Substitutions in an antibody Fv directed at HPr

The target is a bacterial phosphocarrier protein of the HPr family, and the binder is an antibody Fv with a heavy and a light chain. All structures and effects described here are computed, not measured: each outcome comes from comparing modelled interfaces.

Target sequence: MKTYMLDLNSIDRVKGFVSAIEKFDGYFDIATGRYVVDAKSIMGIFSMDLNRKIEFRILETNAQISEVEAAIAPYLA

Starting Fv: VH: QVQLQESGPGLVKPSETLSVTCTVSGGSISERYTSWGWIRQPPGKGLEWIGSIYSARLTKYNPSLKSRVTISVDTSKNQFSLKLSSVTAADTAVYYCAREPFLPINPFLYEPLNVPDHWGQGTLVTVSS VL: DIQMTQSPSTLSASVGDSVTITCRASQSIDDYLAWYQQKPGKAPKLLIYKASTLQSGVPSRFSGSGSGTEFTLTISSLQPDDFATYYCQQDYTDNYTFGQGTKLEIK

Here is the predicted structure of the unmutated complex.
């Protein structure tokens, strides 16, 4: 499945990203270093080191991939 | 409780493709925060990781085998399969499938450990010239 | 690749003894090390992960220690059921690797 690099180095970017991805059904992950969280979990995201590069992964969705890509485009690194 | 069972042909001719399938019961191969791996052991020898698949989507392969190995899934049968091309006698081994669960750090955060905690019984595949 | 080297290759001991198996990594792997027991004709069984954490259902006579490059598995009060081959495994990288094994023979 597709993976993307994100820049989530501010509270506003985290909030905006979670808000954008919450509208899609499916499984989405964020990973940095050795840790993985649900991309829809704002508490999980704030548990990570957001100064590192962050990988977003689409694991499963019935949404069009292009719509997910458009929604996350503002948050790409 | 999760159970894994390997099945395969037992005998493969040199230069052909080795194929083994793992059937998972008591859990889903698409389950979040778990990887599923292939490990092999030549008779009387040690263990070698071949590759793993995360959530039926993301594959990782041993660099020494990457050019010859493919791991695929059939989510409808709850199975994942190993294909190894261009085999030689060196590929004769017992092939194991295994579960590699992530370690929960807290309710939100997981750490991949890459540690097989449940193994199938193994299936011997012999490459006979 | 991270190479894992075990010592000794073979170890003989009596029931009731305490034994120690050593595993060395070719580079620091922090505490990302697991230990397995394998009996003839069977799949490996996970004993210890994260260097010292005992897997559920494993007897407390098994213990692990170490960090960085040097690790040990200790089996205290050896039982007849402990006759097996033991492997260490690093999980510091996705390309995880195993030691060559230590065969524990009961006298």
């Amino acid at each position: 499945m597709k993976t993307y690099m994100l820049d989530l180095n501010s509270i506003d970017r985290v909030k905006g990203f979670v808000s954008a991805i919450e509208k899609f059904d499916g499984y989405f992950d964020i990973a940095t270093g050795r840790y993985v969280v649900d991309a829809k979990s704002i508490m999980g995201i704030f548990s990570m080191d957001l100064n590192r590069k962050i990988e977003f992964r689409i694991l499963e969705t019935n949404a069009q991939i292009s719509e997910v890509e458009a929604a996350i485009a503002p948050y790409l690194a | 409780q999760v159970q894994l069972q390997e099945s395969g042909p037992g005998l493969v001719k040199p230069s052909e493709t080795l194929s083994v399938t793992c059937t998972v019961s008591g859990g889903s191969i698409s389950e979040r925060y778990t990887s599923w791996g292939w490990i092999r052991q030549p008779p009387g020898k040690g263990l070698e990781w071949i590759g793993s698949i995360y959530s039926a989507r993301l594959t990782k392969y041993n660099p020494s085998l990457k050019s010859r190995v493919t791991i695929s899934v059939d989510t409808s049968k709850n199975q994942f399969s190993l294909k190894l091309s261009s085999v030689t006698a060196a590929d004769t081994a017992v092939y194991y499938c295994a579960r590699e669960p992530f370690l929960p750090i807290n309710p939100f955060l997981y750490e991949p450990l890459n540690v097989p905690d449940h193994w199938g019984q193994g299936t011997l595949v012999t490459v006979s010239s | 690749d991270i190479q894992m080297t075990q010592s000794p290759s073979t170890l003989s001991a009596s029931v009731g003894d305490s034994v120690t198996i050593t595993c060395r990594a070719s580079q620091s792997i922090d505490d990302y090390l697991a230990w397995y027991q394998q009996k003839p004709g069977k799949a490996p069984k996970l004993l210890i992960y994260k260097a010292s954490t005992l897997q559920s259902g494993v007897p407390s006579r098994f213990s692990g220690s170490g960090s960085g490059t040097e690790f040990t598995l200790t089996i205290s009060s050896l039982q007849p059921d402990d006759f097996a081959t033991y492997y260490c495994q690093q999980d510091y990288t996705d390309n995880y690797t195993f030691g060559q094994g230590t065969k524990l023979e009961i006298k």

The site on the target includes strand residues Tyr27 to Asp29, Tyr35 to Asp38, Arg57 and Leu59, loop residues Met1, Arg34 and Met48, and helix residues Met43, Gly44 and Ser47. Numbering runs sequentially along each chain and follows no antibody scheme. Each round is compared with its parent, the best design up to that point, beginning with the starting Fv.

1. Q: What does heavy Leu109Glu, in CDR-H3, do? A: Predicted affinity is essentially unchanged, so the parent stays. The leucine lies against target Tyr35 and Val37, while the glutamate reaches only Val37. The position seems to tolerate a charge and the loss of some nonpolar contact.

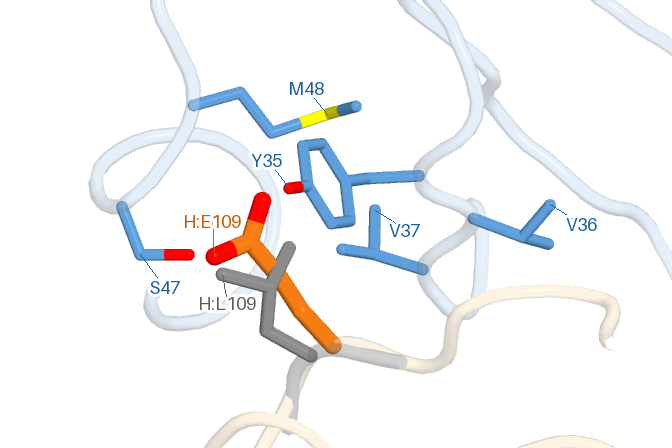
Heavy Leu109Glu beside target Tyr35, Val37, Ser47 and Met48, with the old side chain gray, the new one orange and target residues blue. These views use one predicted model apiece and draw its polar contacts as dashes; the text follows the consensus of the predictions, so the two can differ.

2. Q: How does heavy Leu58Ile, in CDR-H2, fare? A: It ranks level with the parent and is set aside. Leucine touches target Arg57, and its isomer isoleucine also meets target Met1 and Leu59. The wider contact brings no computed benefit.

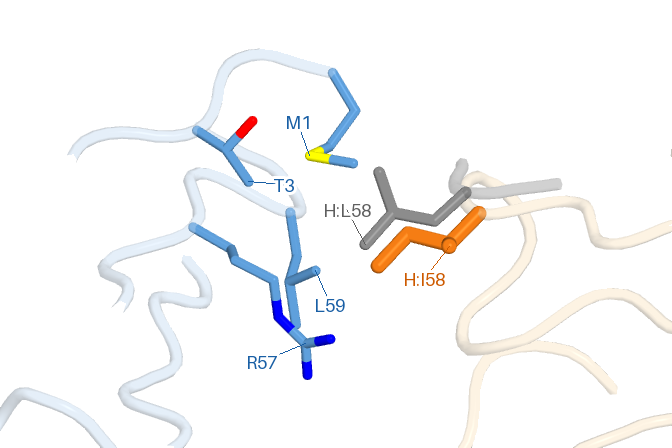
Heavy Leu58Ile with target Met1, Arg57 and Leu59.

3. Q: What follows from heavy Arg32Phe + Tyr54Leu, in CDR-H1 and CDR-H2? A: The pair is disfavored by the calculation and dropped. In the parent, heavy Arg32 forms salt bridges with target Asp29 and Asp38, hydrogen-bonds to the Phe28 backbone and rests against Tyr27. Heavy Tyr54 hydrogen-bonds to target Asp29 and touches Leu59. The variant cannot be placed reliably on the target, so its contacts are unknown. Two nonpolar side chains would leave the aspartates without these partners, a plausible cause, though the blame cannot be divided.

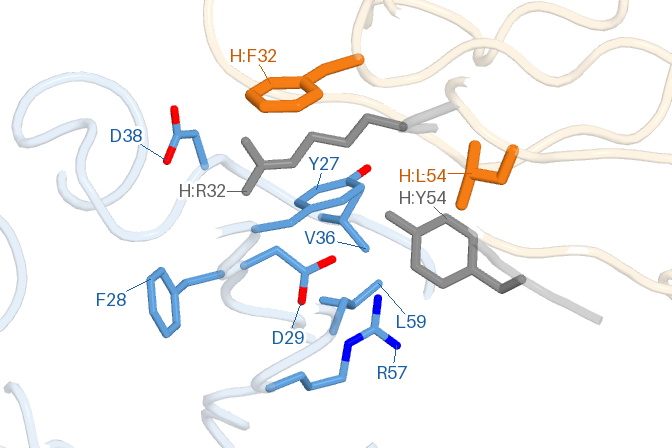
Heavy Arg32Phe + Tyr54Leu with target Tyr27, Phe28, Asp29, Asp38 and Leu59.

4. Q: What is the effect of light Asp91Phe, in CDR-L3? A: The predicted effect is neutral, and the parent is kept. Both residues hydrogen-bond to target Arg34 through their backbone, which may be why such different side chains are interchangeable. Elsewhere, heavy Leu109 loses touch with target Val37.

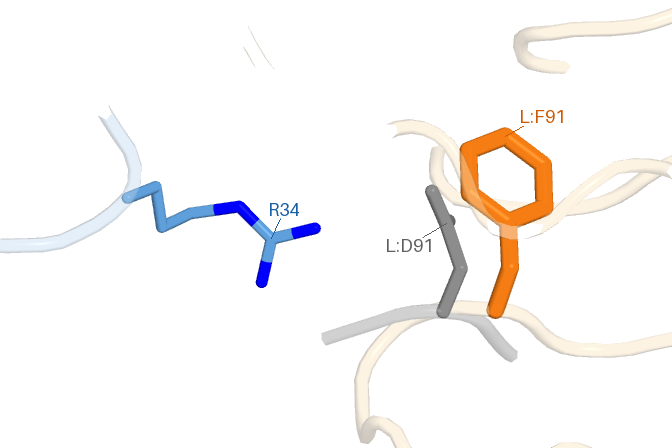
Light Asp91Phe with target Arg34.

5. Q: How does heavy Tyr54Arg compare? A: The calculation has no clear preference, so tyrosine stays. Arginine turns the hydrogen bond with target Asp29 into a salt bridge, but gives up Leu59 and brings a positive charge near target Arg57. These changes may offset one another.

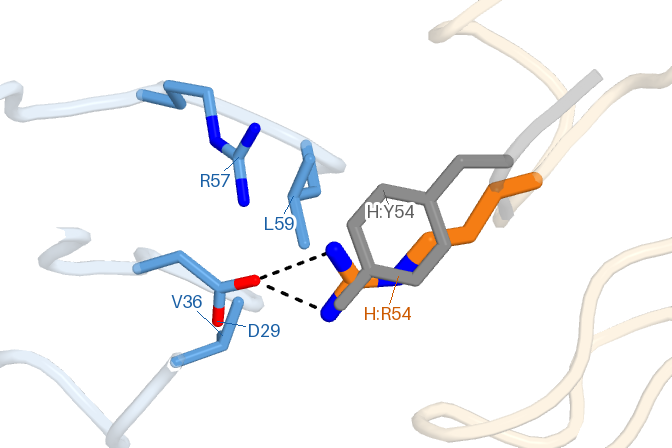
Heavy Tyr54Arg with target Asp29, Arg57 and Leu59.

6. Q: What comes of heavy Arg32Lys + Arg57Thr, in CDR-H1 and CDR-H2? A: Predicted affinity holds steady, and neither substitution is adopted. Lysine keeps target Tyr27 and the Asp38 salt bridge, but lets go of Asp29 and Phe28. Threonine retains the hydrogen bond that heavy Arg57 makes to the target Leu59 backbone, without its packing against Met1 and Leu59. Nearby, heavy Tyr54 gains a hydrogen bond to target Tyr27, and other packing shifts. A positive charge at heavy position 32 may be enough to preserve the arrangement.

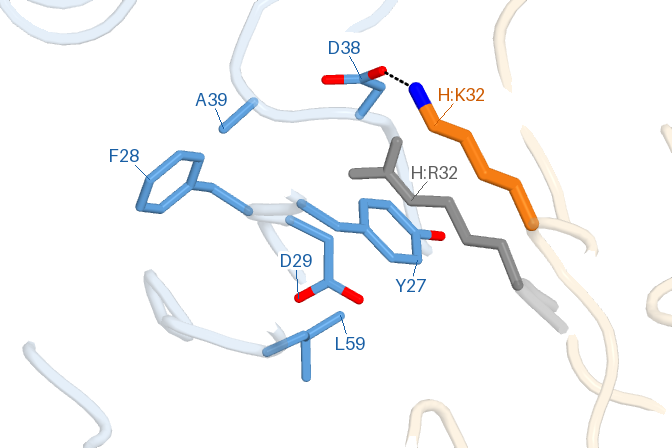
Heavy Arg32Lys with target Tyr27, Phe28, Asp29 and Asp38.

7. Q: What about heavy Ser35Asp + Lys60Thr, in CDR-H1 and CDR-H2? A: The pair ranks alongside the parent, which remains in place. Neither position makes lasting contact with the target before or after. Heavy Ser55 parts from target Leu59 at no evident cost.

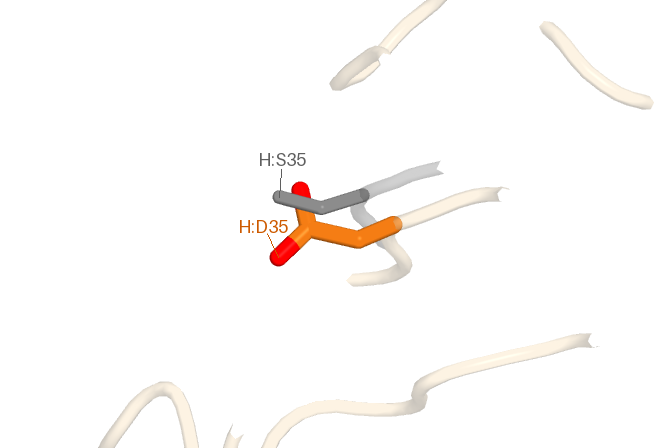
Heavy Ser35Asp, with no target residue near enough to be drawn.

8. Q: Where does heavy Tyr54Met rank? A: It roughly ties with the parent and is not kept. Methionine loses the tyrosine's links to target Asp29 and Leu59 and finds no consistent replacement. Heavy Tyr33 and Ser55 also lose packing, with target Val36 and Leu59 respectively. Together with round 5, this suggests that the tyrosine's contacts are dispensable.

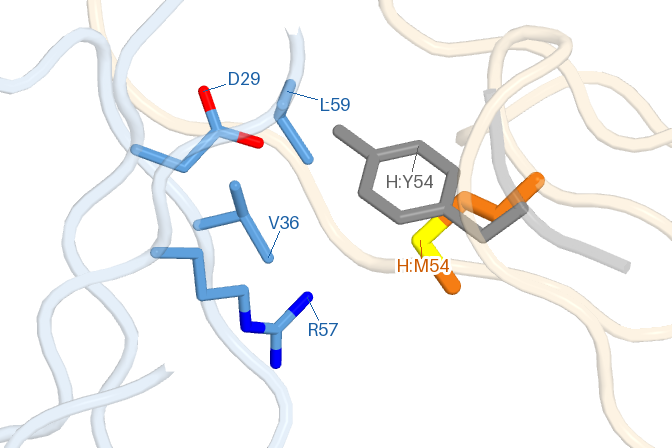
Heavy Tyr54Met with target Asp29, Val36 and Leu59.

9. Q: What do heavy Arg57Tyr + Leu109Tyr do? A: Predicted affinity shows no clear change, so the parent continues. Heavy Tyr57 lies against target Ile58 and Leu59, giving up Met1 and the backbone hydrogen bond. Heavy Tyr109 keeps target Tyr35 and Val37 and extends to Ser47 and Met48, hydrogen-bonding to both backbones. There is room for a ring here, but the pair gains nothing overall.

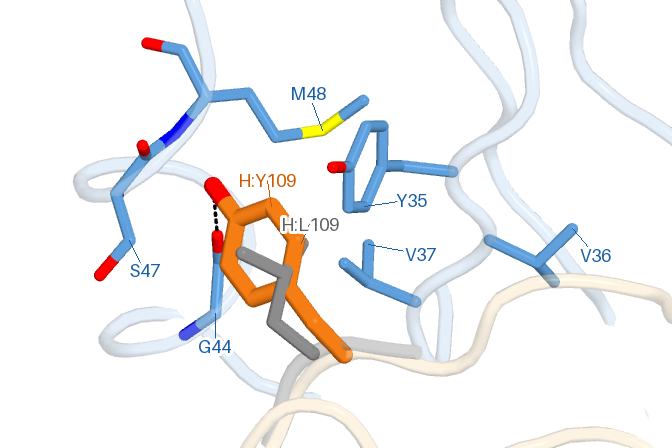
Heavy Leu109Tyr with target Tyr35, Val37, Ser47 and Met48.

10. Q: How does heavy Arg32Asn + light Asp91Ala fare? A: Predicted affinity decreases, and the pair is discarded. The modelled complex is too uncertain to show what becomes of the heavy Arg32 network or the light-chain bond to target Arg34. Neutral asparagine cannot form salt bridges with target Asp29 and Asp38. As in round 3, suspicion falls on the lost positive charge, although the second substitution could contribute.

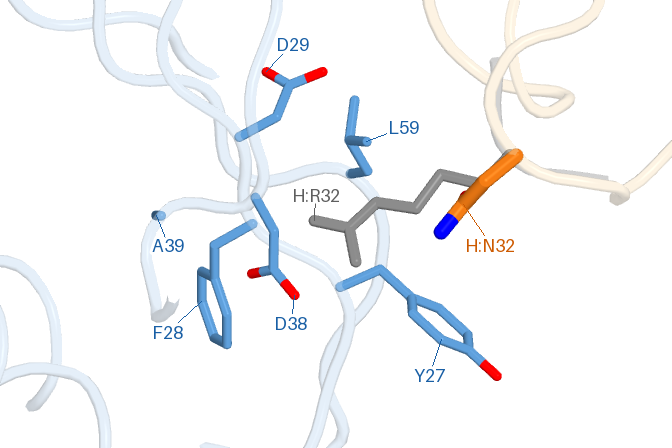
Heavy Arg32Asn with target Tyr27, Phe28, Asp29 and Asp38.

11. Q: What is the effect of light Asp91Gly? A: Predicted affinity is much higher, and this design becomes the parent. The backbone hydrogen bond to target Arg34 persists. Heavy Leu109 gains contact with target Met48, while heavy Glu111 loses its salt bridge to Arg34. These contacts do not readily explain so large a gain. Phenylalanine also removes the charge yet is neutral, so glycine's small size or backbone freedom may let the loops settle better.

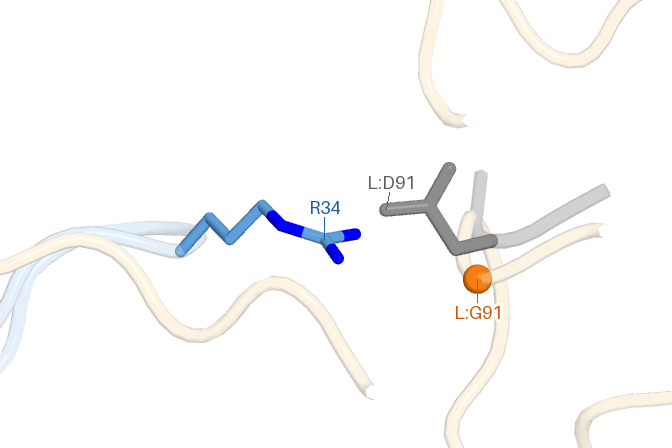
Light Asp91Gly with target Arg34.

12. Q: What follows from heavy Ser35Asp + Leu109Glu? A: The pair is favored by the calculation, and both substitutions are carried forward. Heavy position 35 still stays clear of the target. Glutamate at 109 holds target Val37 but not the leucine's Tyr35 and Met48, and heavy Pro112 loses target Val36. The contacts leave the gain unexplained. Both substitutions appear in neutral variants in rounds 1 and 7, so the benefit may depend on their pairing or on light Gly91.

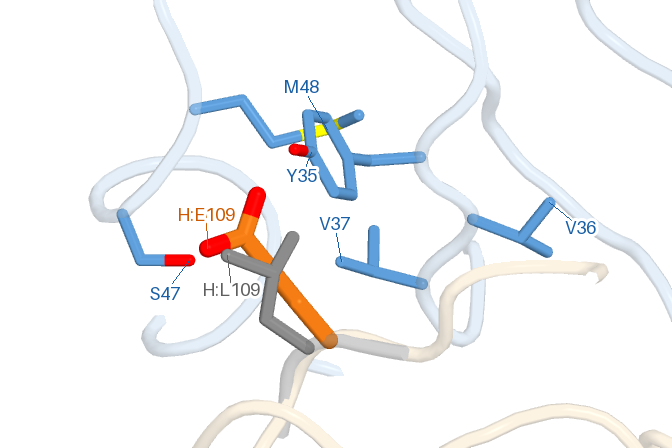
Heavy Leu109Glu with target Tyr35, Val37, Ser47 and Met48.

13. Q: How does heavy Ser30Asn + light Tyr32Leu, in CDR-H1 and CDR-L1, compare? A: It ranks far worse, and the parent stands. Heavy Ser30 only grazes target Tyr27 and Glu60, and asparagine grazes just Glu60. Light Tyr32 both contacts and hydrogen-bonds to target Arg34, whereas leucine has no hydroxyl and keeps only the contact. Heavy Pro112 also loses its packing with Arg34, though heavy Glu111 regains its salt bridge. A disturbed fit around Arg34 is the likelier cause, but the substitutions are not tested separately.

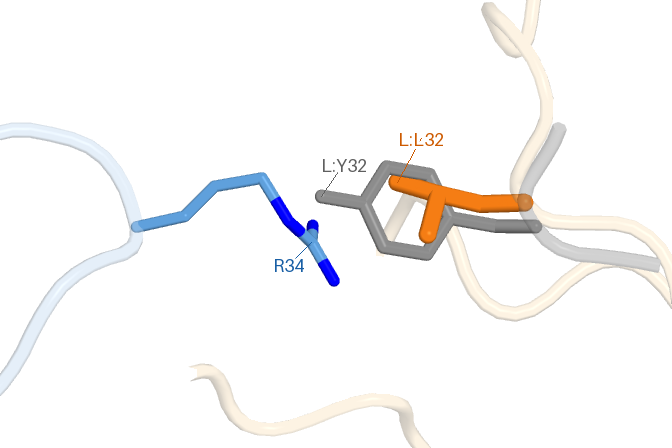
Light Tyr32Leu with target Arg34.

14. Q: What comes of heavy Ile29Val + Pro112Arg, in CDR-H1 and CDR-H3? A: Predicted affinity increases greatly, making this the new parent. Neither residue at heavy position 29 engages the target. Heavy Arg112 keeps the proline's packing and backbone hydrogen bond with target Arg34, and adds a bond between the two backbones, despite sitting near the like charge of target Arg57. Heavy Phe102 now meets target Val36, and heavy Glu109 touches target Tyr35 and hydrogen-bonds to Ser47. Proline lacks a backbone NH, so replacing it may let CDR-H3 pair more fully with the target's strand edge. The valine's share remains unknown.

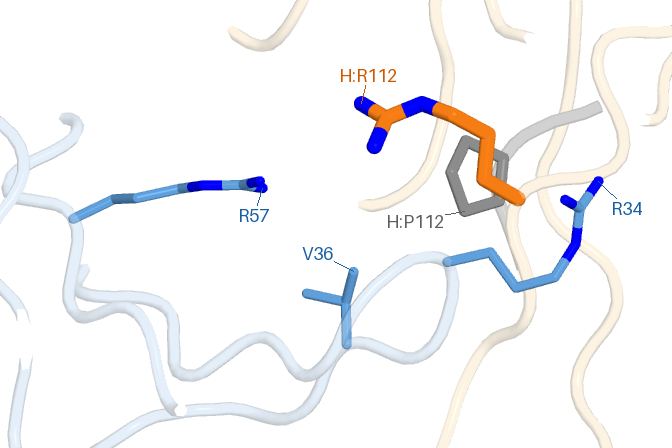
Heavy Pro112Arg with target Arg34, Val36 and Arg57.

15. Q: What do heavy Arg57Lys + Glu109Thr do? A: The predicted effect is negligible, and the parent is retained. Lysine contacts target Leu59 where arginine contacts Met1, and heavy Arg32 also picks up Leu59. Threonine reproduces the glutamate's contacts with target Tyr35 and Val37 and its hydrogen bond to Ser47. A negative charge therefore seems unnecessary at heavy position 109.

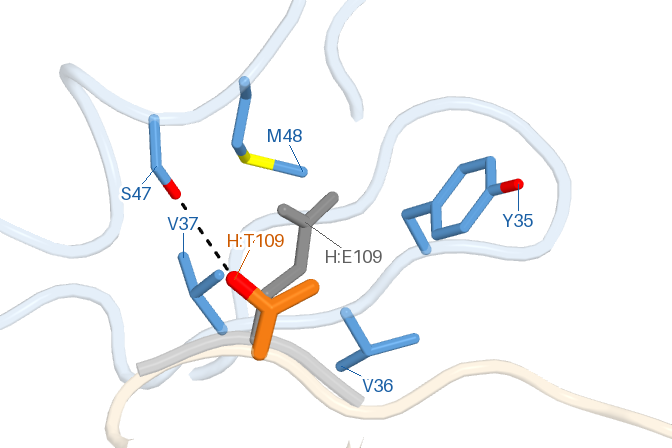
Heavy Glu109Thr with target Tyr35, Val37 and Ser47.

16. Q: Where does heavy Glu111Arg + light Tyr92Arg, in CDR-H3 and CDR-L3, rank? A: It ranks worse and is left behind. Heavy Arg111 lies against target Arg34 and Tyr35, as the glutamate does. Light Arg92 keeps the tyrosine's backbone hydrogen bond to target Arg34 but places a positive charge beside it. With those contacts intact, repulsion is a reasonable inference, though neither substitution can be singled out.

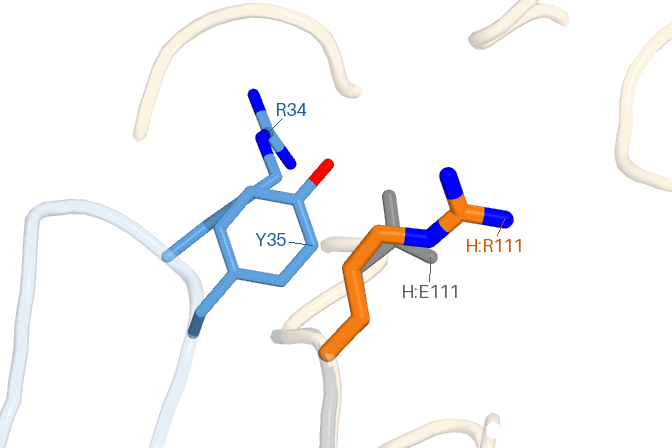
Heavy Glu111Arg with target Arg34 and Tyr35.

17. Q: What is the effect of heavy Phe108Leu + Leu113Glu, both in CDR-H3? A: Predicted affinity is lower, so the parent is kept. Leucine, like phenylalanine, rests on target Met43 and Gly44. Either residue at heavy position 113 only brushes target Arg34, and heavy Glu111 regains its salt bridge there. The contacts give no clear reason for the drop. Leucine may cover the helix less well than a flat ring, or the new charge may unsettle the loop.

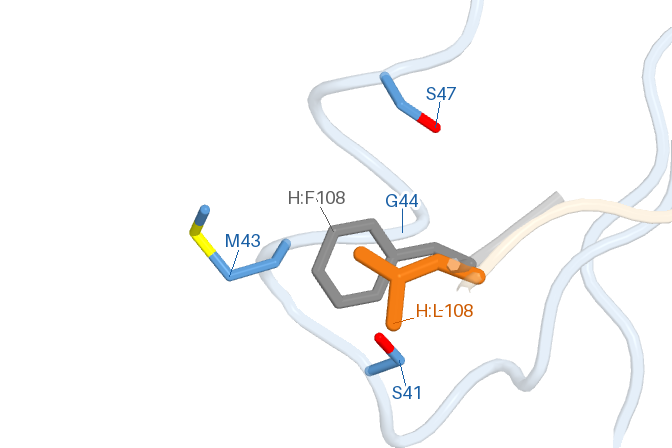
Heavy Phe108Leu with target Met43 and Gly44.

The best design overall comes from round 14 and carries heavy Ile29Val + Ser35Asp + Leu109Glu + Pro112Arg and light Asp91Gly. It ranks far better than the starting Fv, and its interface is predicted with confidence.

Final Fv: VH: QVQLQESGPGLVKPSETLSVTCTVSGGSVSERYTDWGWIRQPPGKGLEWIGSIYSARLTKYNPSLKSRVTISVDTSKNQFSLKLSSVTAADTAVYYCAREPFLPINPFEYERLNVPDHWGQGTLVTVSS VL: DIQMTQSPSTLSASVGDSVTITCRASQSIDDYLAWYQQKPGKAPKLLIYKASTLQSGVPSRFSGSGSGTEFTLTISSLQPDDFATYYCQQGYTDNYTFGQGTKLEIK

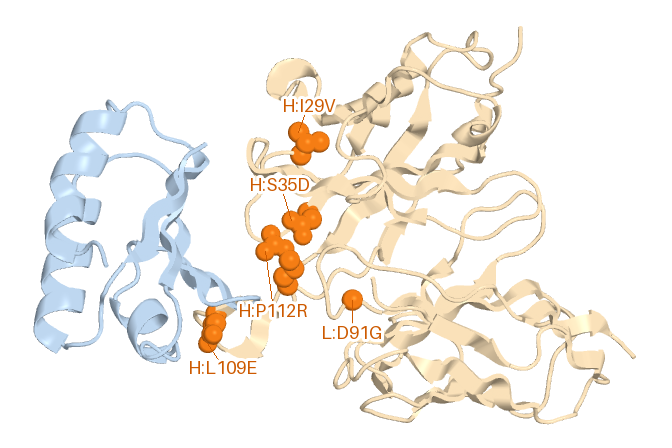
The whole final complex, with the target pale blue, the binder pale orange and side chains that differ from the start as orange spheres.

Against this target, the predictions favor a binder that surrounds Arg34 and follows the adjoining strand with backbone hydrogen bonds. Heavy Arg112 and light Gly91 and Tyr92 bond to target Arg34 this way, heavy Tyr110 to Val36, and heavy Tyr33 to Asp38. Glycine at light position 91 has the clearest support, as the only gain from a lone substitution. Evidence from paired substitutions points to arginine over proline at heavy 112, tyrosine at light 32, and a positive side chain at heavy 32 facing the target's aspartates. More tentatively, it supports phenylalanine at heavy 108 over the target's helix.

Heavy positions 54, 57, 58 and 109 appear permissive, and extra contacts there do not by themselves raise predicted affinity. The calculation disfavors variants that remove the charge at heavy 32, lose the light Tyr32 hydrogen bond, or put arginines at both heavy 111 and light 92. A salt bridge from heavy Glu111 to target Arg34 seems not worth pursuing, since the best design does without it.